Sequence replacements in a minibinder for Nuclear receptor 2C2-associated protein

The target is Nuclear receptor 2C2-associated protein.

Target sequence: MIHSLVCPETVSRVSSVLNRNTRQFGKKHLFDQEEETCWNSDQGPSQWVVLQFPQRVCVSQLQIQFQGGFSSRQGHLEGSQRGEALRNIVVFYPKDDNSLQTFPVPPTEVDQLKVTFEDTTDLFGRVVIYHLRVLGRKAV

Starting binder sequence: MELILEDGDKFSYTVEIEKNGKIYKEAYNLDVEKGEVTGGHLINDKDLIEEVEKKLIEKYKELKAAQ

Structure prediction before any mutation:
């Protein structure tokens, strides 16, 4: 049985935040499970989220809800164990809509993940994401 | 509605929408040259969506007239 891997001890970073307004548009909104709040990135050719878990995890699924018009046509998941270079795990192709989308991930043991959003649908190269859920199991 | 980004005839706005005591912030883009409005509709309330669309149409007309 898989479950959400992000917890209060998980350290997160994002590529950018619209106008550096972390209160309104910051990364915490990716994981707060509130339907009205979101991470808004700033402008750029690509946007990313990095997660550092307090322990090794086996990731097997992503769930992402974008705001339509502010998504990416291509997503890229990389991972590693700390002290090692990131390696490719999977490339995925979101739909440009408001649905909570589910992406299968080859089960991969990591303690760090990077999700990169490329080929954004926004005129200014932003992404707007209401939920980013990383699902799997804690490593034994 | 707050203007967040501008590049030539392309504009991006954040629109605040209040529903049931919660404030939703949705982004919308206006491309004045193409006459295109794009944006997400996370809230599922036709009356609120219609109100936002009216405001965007008014803004579009202002921007078009300034050309």
């Amino acid at each position: 049985m898989i479950h959400s891997l992000v917890c209060p001890e998980t350290v997160s970073r994002v590529s950018s935040v619209l106008n550096r307004n972390t209160r309104q548009f910051g990364k915490k909104h990716l994981f707060d499970q509130e339907e009205e709040t979101c991470w808004n990135s700033d402008q750029g050719p690509s946007q990313w989220v990095v997660l550092q878990f307090p322990q090794r995890v086996c990731v097997s699924q992503l769930q992402i809800q974008f705001q339509g018009g502010f998504s990416s046509r291509q997503g890229h998941l990389e991972g590693s164990q700390r002290g090692e270079a990131l390696r490719n795990i999977v490339v995925f192709y979101p739909k440009d809509d408001n649905s909570l989308q589910t992406f299968p991930v080859p089960p991969t043991e990591v303690d760090q993940l990077k999700v990169t959003f490329e080929d954004t649908t926004d005129l200014f190269g932003r992404v707007v994401i209401y939920h980013l859920r990383v699902l799997g199991r804690k490593a034994v | 509605m707050e203007l967040i980004l501008e590049d030539g005839d392309k504009f991006s706005y954040t629109v605040e929408i209040e529903k049931n005591g919660k404030i939703y912030k949705e982004a919308y883009n206006l491309d004045v040259e193409k006459g295109e409005v794009t944006g997400g509709h996370l809230i599922n309330d036709k009356d609120l969506i219609e109100e936002v669309e009216k405001k965007l149409i008014e803004k579009y007309k202002e921007l078009k007239a300034a050309q």

All structures and outcomes here are computed by a model rather than measured in an assay.

1. The first step makes the replacements Y28->Q/N29->D in the binder's third strand. The model cannot place the starting binder reliably on the target, so neither old residue has defined contacts. The variant underperforms in silico. Its placement is also uncertain, which leaves the result unexplained, and the starting design remains the parent sequence.

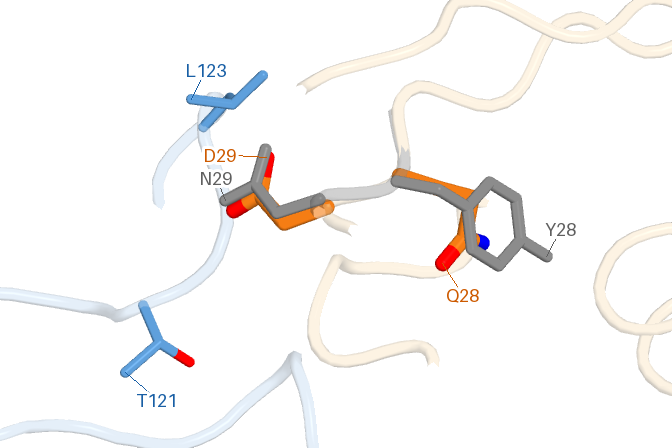
Y28->Q/N29->D near target T121 and L123, with the old binder laid onto the new pose, old side chains in gray, new ones in orange and target residues in blue. Throughout, dashed lines are the polar contacts of just the one model drawn; the text follows the consensus of the predictions, so the two can differ.

2. N29->T/G40->P puts a branched side chain in the third strand and a rigid proline in a binder loop. Neither old residue has a known partner on the target. Predicted binding is reduced. There is still no dependable binding mode to show why, and both replacements are dropped.

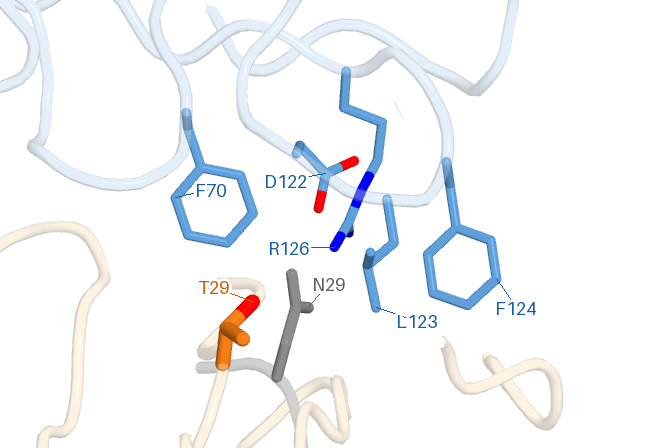
N29->T with target F70, D122, L123, F124 and R126.

3. A27->N/L42->I adds an amide to the third strand and changes the branching of a loop residue, again at positions without assignable contacts. This variant outperforms the parent sequence in silico and takes up a defined position on the target. Binder N27 hydrogen bonds to target N40 and Q67, makes a backbone hydrogen bond to Q67 and rests against F70. Binder I42 meets target Q65 and Y130. The amide plausibly supplies polar bonds that alanine cannot, although its share of the gain cannot be separated from that of the isoleucine. Both are carried forward.

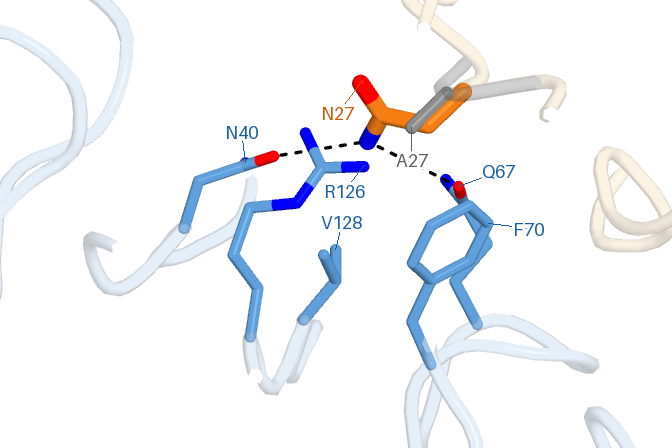
A27->N among target N40, Q67, F70, R126 and V128.

4. L5->I alters the binder's first strand, where leucine lies against target L18, Q43, F124 and R126. Predicted binding is improved. Isoleucine gives up L18 but holds the other contacts, and binder K10 now reaches target F124. Side chains that branch close to the backbone tend to favor strands, so isoleucine may steady this segment while still offering a nonpolar surface to the target's ring. I5 joins the parent sequence.

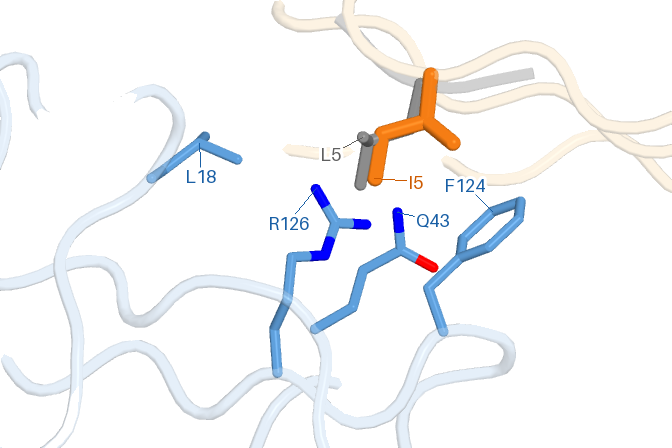
L5->I beside target L18, Q43, F124 and R126.

5. The next step is N29->S/G39->A. Binder N29 sits against target F70, L123 and F124 and hydrogen bonds to D122 and R126, while binder G39, in a loop, only grazes target G68, G69 and F70. By the model, the variant is far less likely to bind. It can no longer be placed reliably. Serine may be too short to replace the amide, or the added methyl group may disturb the loop. Neither is kept.

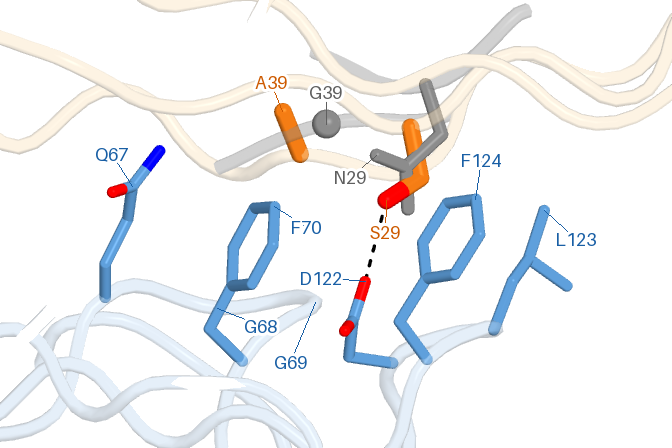
N29->S/G39->A with target Q67 to F70 and D122 to F124.

6. N27->L/N29->L exchanges both third-strand amides for nonpolar side chains of similar size. Binder N27 hydrogen bonds to target Q67 and touches F70, and binder N29 bonds to target D122 and R126 amid F70, L123 and F124. The pair underperforms in silico and is discarded. L27 retains the backbone bond and contacts target F70, R126 and V128, whereas L29 touches only target F124. Nonpolar contact probably fails to repay the lost side-chain hydrogen bonds.

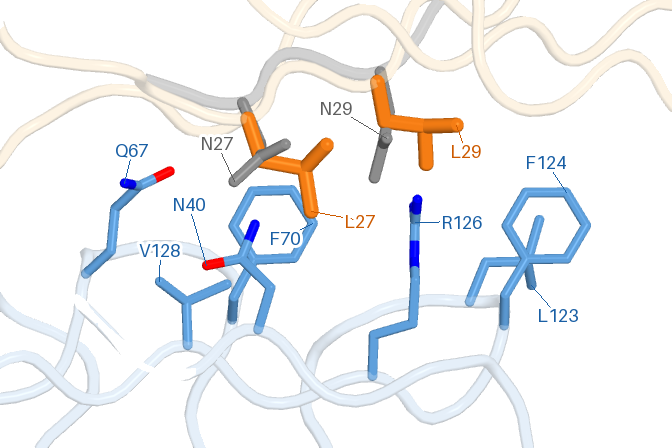
N27->L/N29->L with target N40, Q67, F70, F124, R126 and V128.

7. Y24->W/G40->L enlarges a third-strand residue and a loop residue. Binder Y24 lies along target E35 and E36, hydrogen bonding to E35, and binder G40 bonds backbone to backbone with target G68. Predicted binding is greatly improved. W24 stays against both glutamates without the hydrogen bond. L40 preserves the bond to target G68, adds a backbone hydrogen bond to Q67 and nestles against G68, D97 and N98. Binder N27 also gains a hydrogen bond to target R126, and binder I42 reaches target Q67, though some contacts with L123, F124 and R126 lapse elsewhere. The larger side chains may cover the surface more fully, but neither can be credited alone. Both enter the parent sequence.

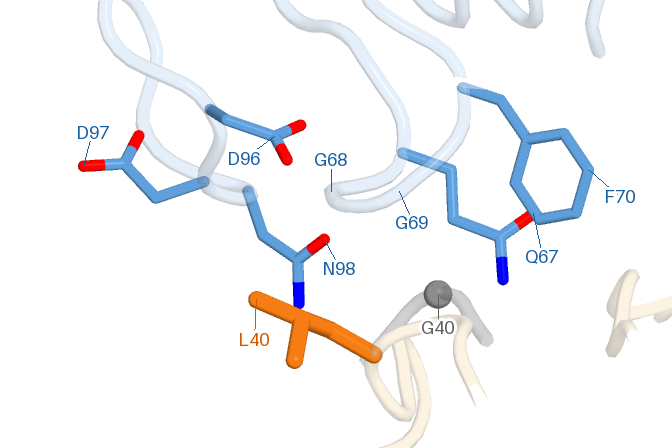
G40->L with target Q67 to F70 and D96 to N98.

8. I5->L/T14->I restores leucine in the first strand and puts isoleucine in the second. Binder I5 touches target Q43 and F124, while binder T14 has no persistent partner. Predicted binding is essentially unchanged. L5 adds target R126 and I14 finds target F25, but binder K25 loses its hydrogen bond to target Q24. Gains and losses may cancel, and the parent sequence stays as it is.

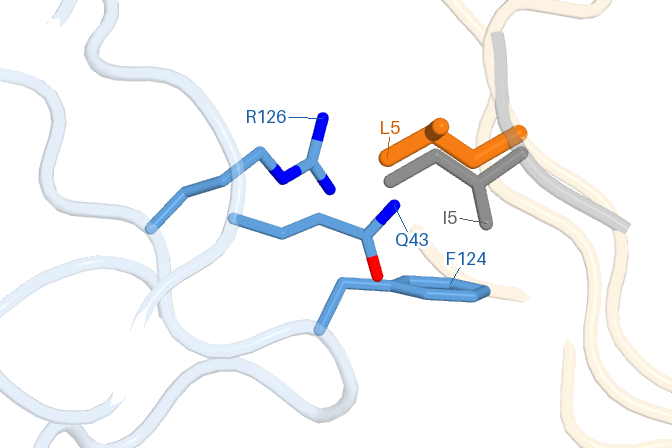
I5->L beside target Q43, F124 and R126.

9. Y28->W enlarges a third-strand ring that only brushes target F70. The variant underperforms badly in silico and is set aside. Tryptophan makes similarly marginal contact, but binder L40 loses target D97 and N98, and binder N27 loses its bond to target R126. Added contacts at binder I5, K10 and K22 do not compensate. The effect is probably indirect, with tyrosine helping to maintain the binder's shape.

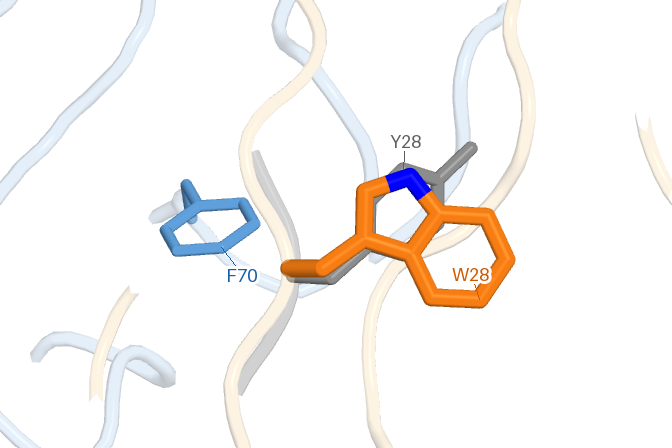
Y28->W near target F70.

10. I5->Y/N27->E introduces a ring and a negative charge. Binder I5 contacts target Q43 and F124, and binder N27 hydrogen bonds to target N40, Q67 and R126 beside F70. Predicted binding is sharply reduced. Y5 nevertheless adds target L18, R126 and a hydrogen bond to D42, while E27 forms a salt bridge with target R126 but loses the side-chain bond to Q67. Glutamate cannot donate hydrogen bonds as an amide does and is costly to bury, which may explain the result, as may tyrosine's bulk. Neither is retained.

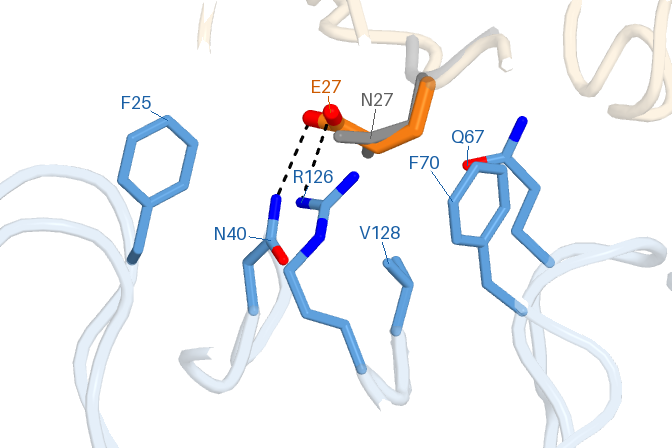
N27->E among target F25, N40, Q67, F70, R126 and V128.

11. W24->Q/N27->M replaces the binder ring lying on target E35 and E36, together with the amide bonded to target N40, Q67 and R126. The model rates this variant much less likely to bind. No reliable arrangement of the complex emerges, so new contacts cannot be assigned. Loss of the broad ring, the amide's bonds or both could be responsible, and the parent sequence stands.

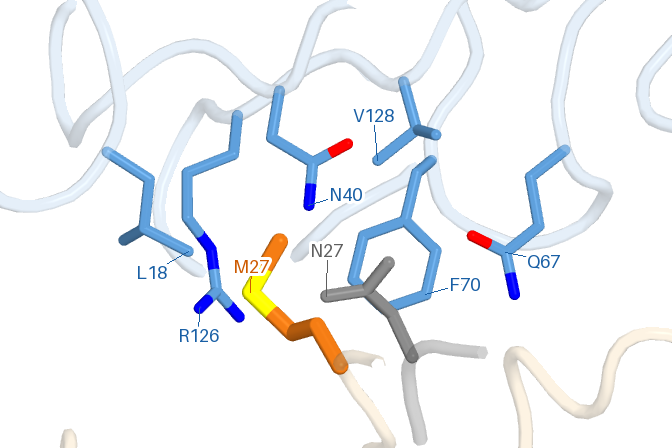
N27->M with target L18, N40, Q67, F70, R126 and V128.

12. Both replacements in K22->Y/Y28->M fall in the third strand. Binder K22 forms a salt bridge with target E35 and touches E36, while binder Y28 skims target F70. Predicted binding is greatly reduced, and the pair is rejected. Y22 keeps only the E36 contact, and M28 remains at the fringe of F70. Binder K25 also loses target Q24 and F25, and binder N27 its bond to target R126. Likely causes are the missing charge pair and an indirect effect of removing Y28.

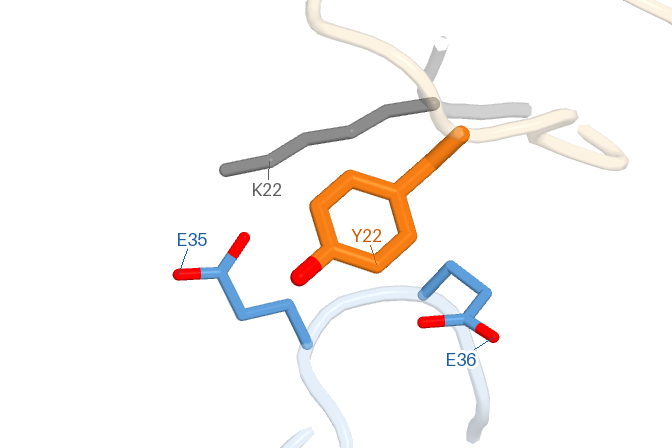
K22->Y near target E35 and E36, with the old binder laid onto the new pose.

13. K25->H changes a third-strand lysine that hydrogen bonds to target Q24 and leans on F25. The variant performs about as well as the parent sequence in silico. Histidine preserves both interactions and also lies against Q24, while the hydrogen bond to target R126 passes from binder N27 to N29. Histidine seems able to do the same job as lysine here, but the replacement is not adopted.

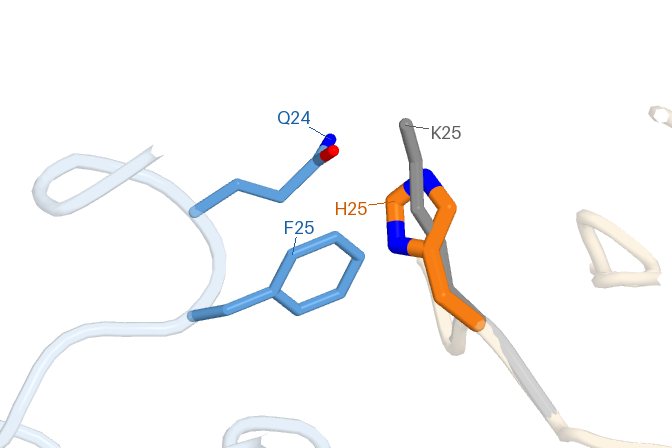
K25->H beside target Q24 and F25.

14. I5->L/K25->Q alters the binder residues that meet target Q43 and F124, and Q24 and F25, respectively. By the model, binding becomes less likely. L5 adds target L18 and R126. Q25 keeps a hydrogen bond to target Q24 and gains backbone bonds to E36 and Y130, but leaves F25. Since isoleucine outperforms leucine in step 4, the reversal plausibly contributes, and the lost F25 contact may too. Neither replacement is kept.

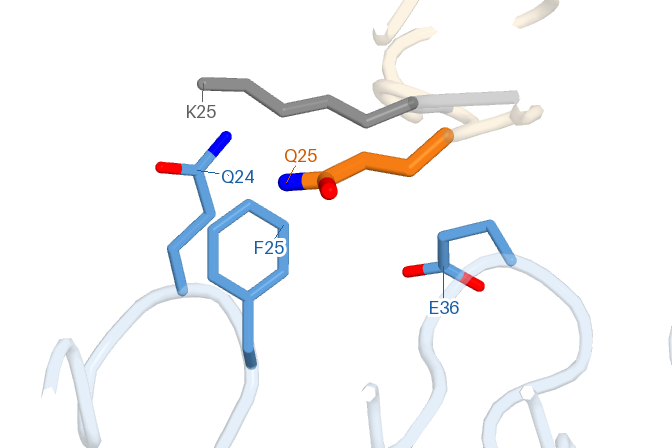
K25->Q with target Q24, F25 and E36.

15. F11->L/I42->P changes the second strand and a loop. Binder F11 has only glancing contact with target F124, whereas binder I42 rests on target Q67, N98 and Y130. The variant underperforms in silico and is dropped. L11 remains peripheral, P42 holds only target Y130, and binder L40 also loses target N98. Proline may reshape the loop, although an effect of the smaller L11 on the fold cannot be excluded.

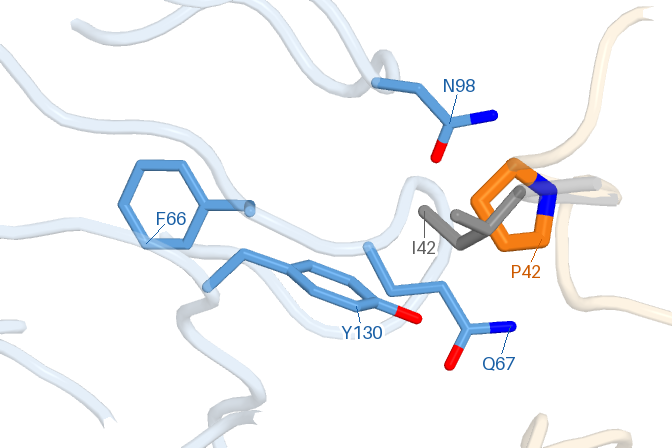
I42->P with target F66, Q67, N98 and Y130.

16. N29->F places a ring where the binder's amide touches target F70 and hydrogen bonds to D122. Predicted binding is severely reduced. The model no longer settles on a binding mode, and the replacement is discarded. Together with the earlier variants at this position, this suggests a need for asparagine's particular combination of size and hydrogen bonding, despite the aromatic target residues nearby.

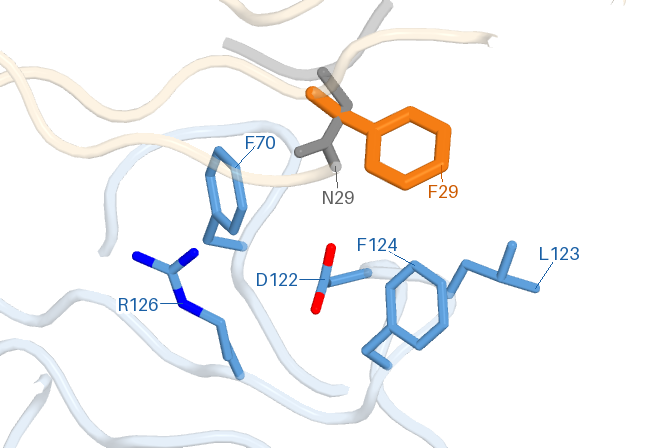
N29->F among target F70, D122, L123, F124 and R126.

The best design overall is the parent sequence established in step 7, carrying L5->I/Y24->W/A27->N/G40->L/L42->I. It far outperforms the starting design in silico, and its interface is predicted with confidence.

Final binder sequence: MELIIEDGDKFSYTVEIEKNGKIWKENYNLDVEKGEVTGLHIINDKDLIEEVEKKLIEKYKELKAAQ

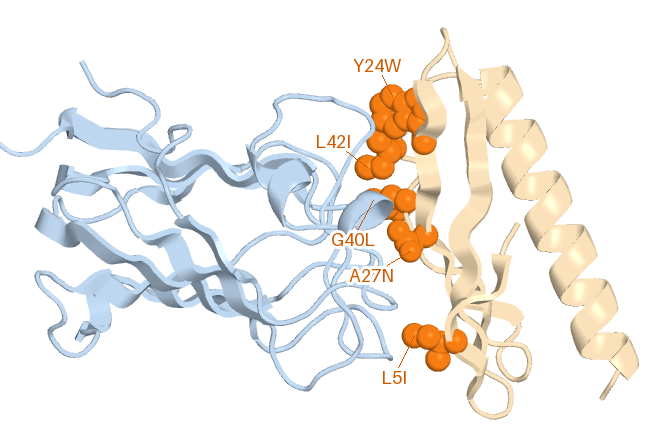
The whole final complex, with the target in pale blue, the binder in pale orange and side chains that differ from the start as orange spheres.

For this target, the predictions favor a binder strand with small, neutral amides at positions 27 and 29. Both lie against target F70, with N27 bonding to target N40, Q67 and R126, and N29 to target D122. Along the same strand, the favored design sets a positive K22 and an aromatic W24 against target E35 and E36. Either lysine or histidine at binder position 25 serves target Q24 and F25.

Around this polar center, the predictions favor branched nonpolar side chains: binder I5 against target Q43 and F124, binder L40 against target G68, D97 and N98, and binder I42 against target Q67, N98 and Y130. Backbone hydrogen bonds from binder L40 and H41 further secure the loop. The preferences at binder positions 22, 24, 27, 40 and 42 rest on paired replacements and are less certain individually.

The clearest things to avoid in the binder, by the model, are phenylalanine at 29 and tryptophan at 28, where tyrosine is preferred despite scant target contact. Paired replacements also argue against an acidic or nonpolar residue at 27, loss of the charge at 22 and proline at 40 or 42. Extra contacts alone do not ensure better predicted binding, particularly when they come at the expense of the central amides.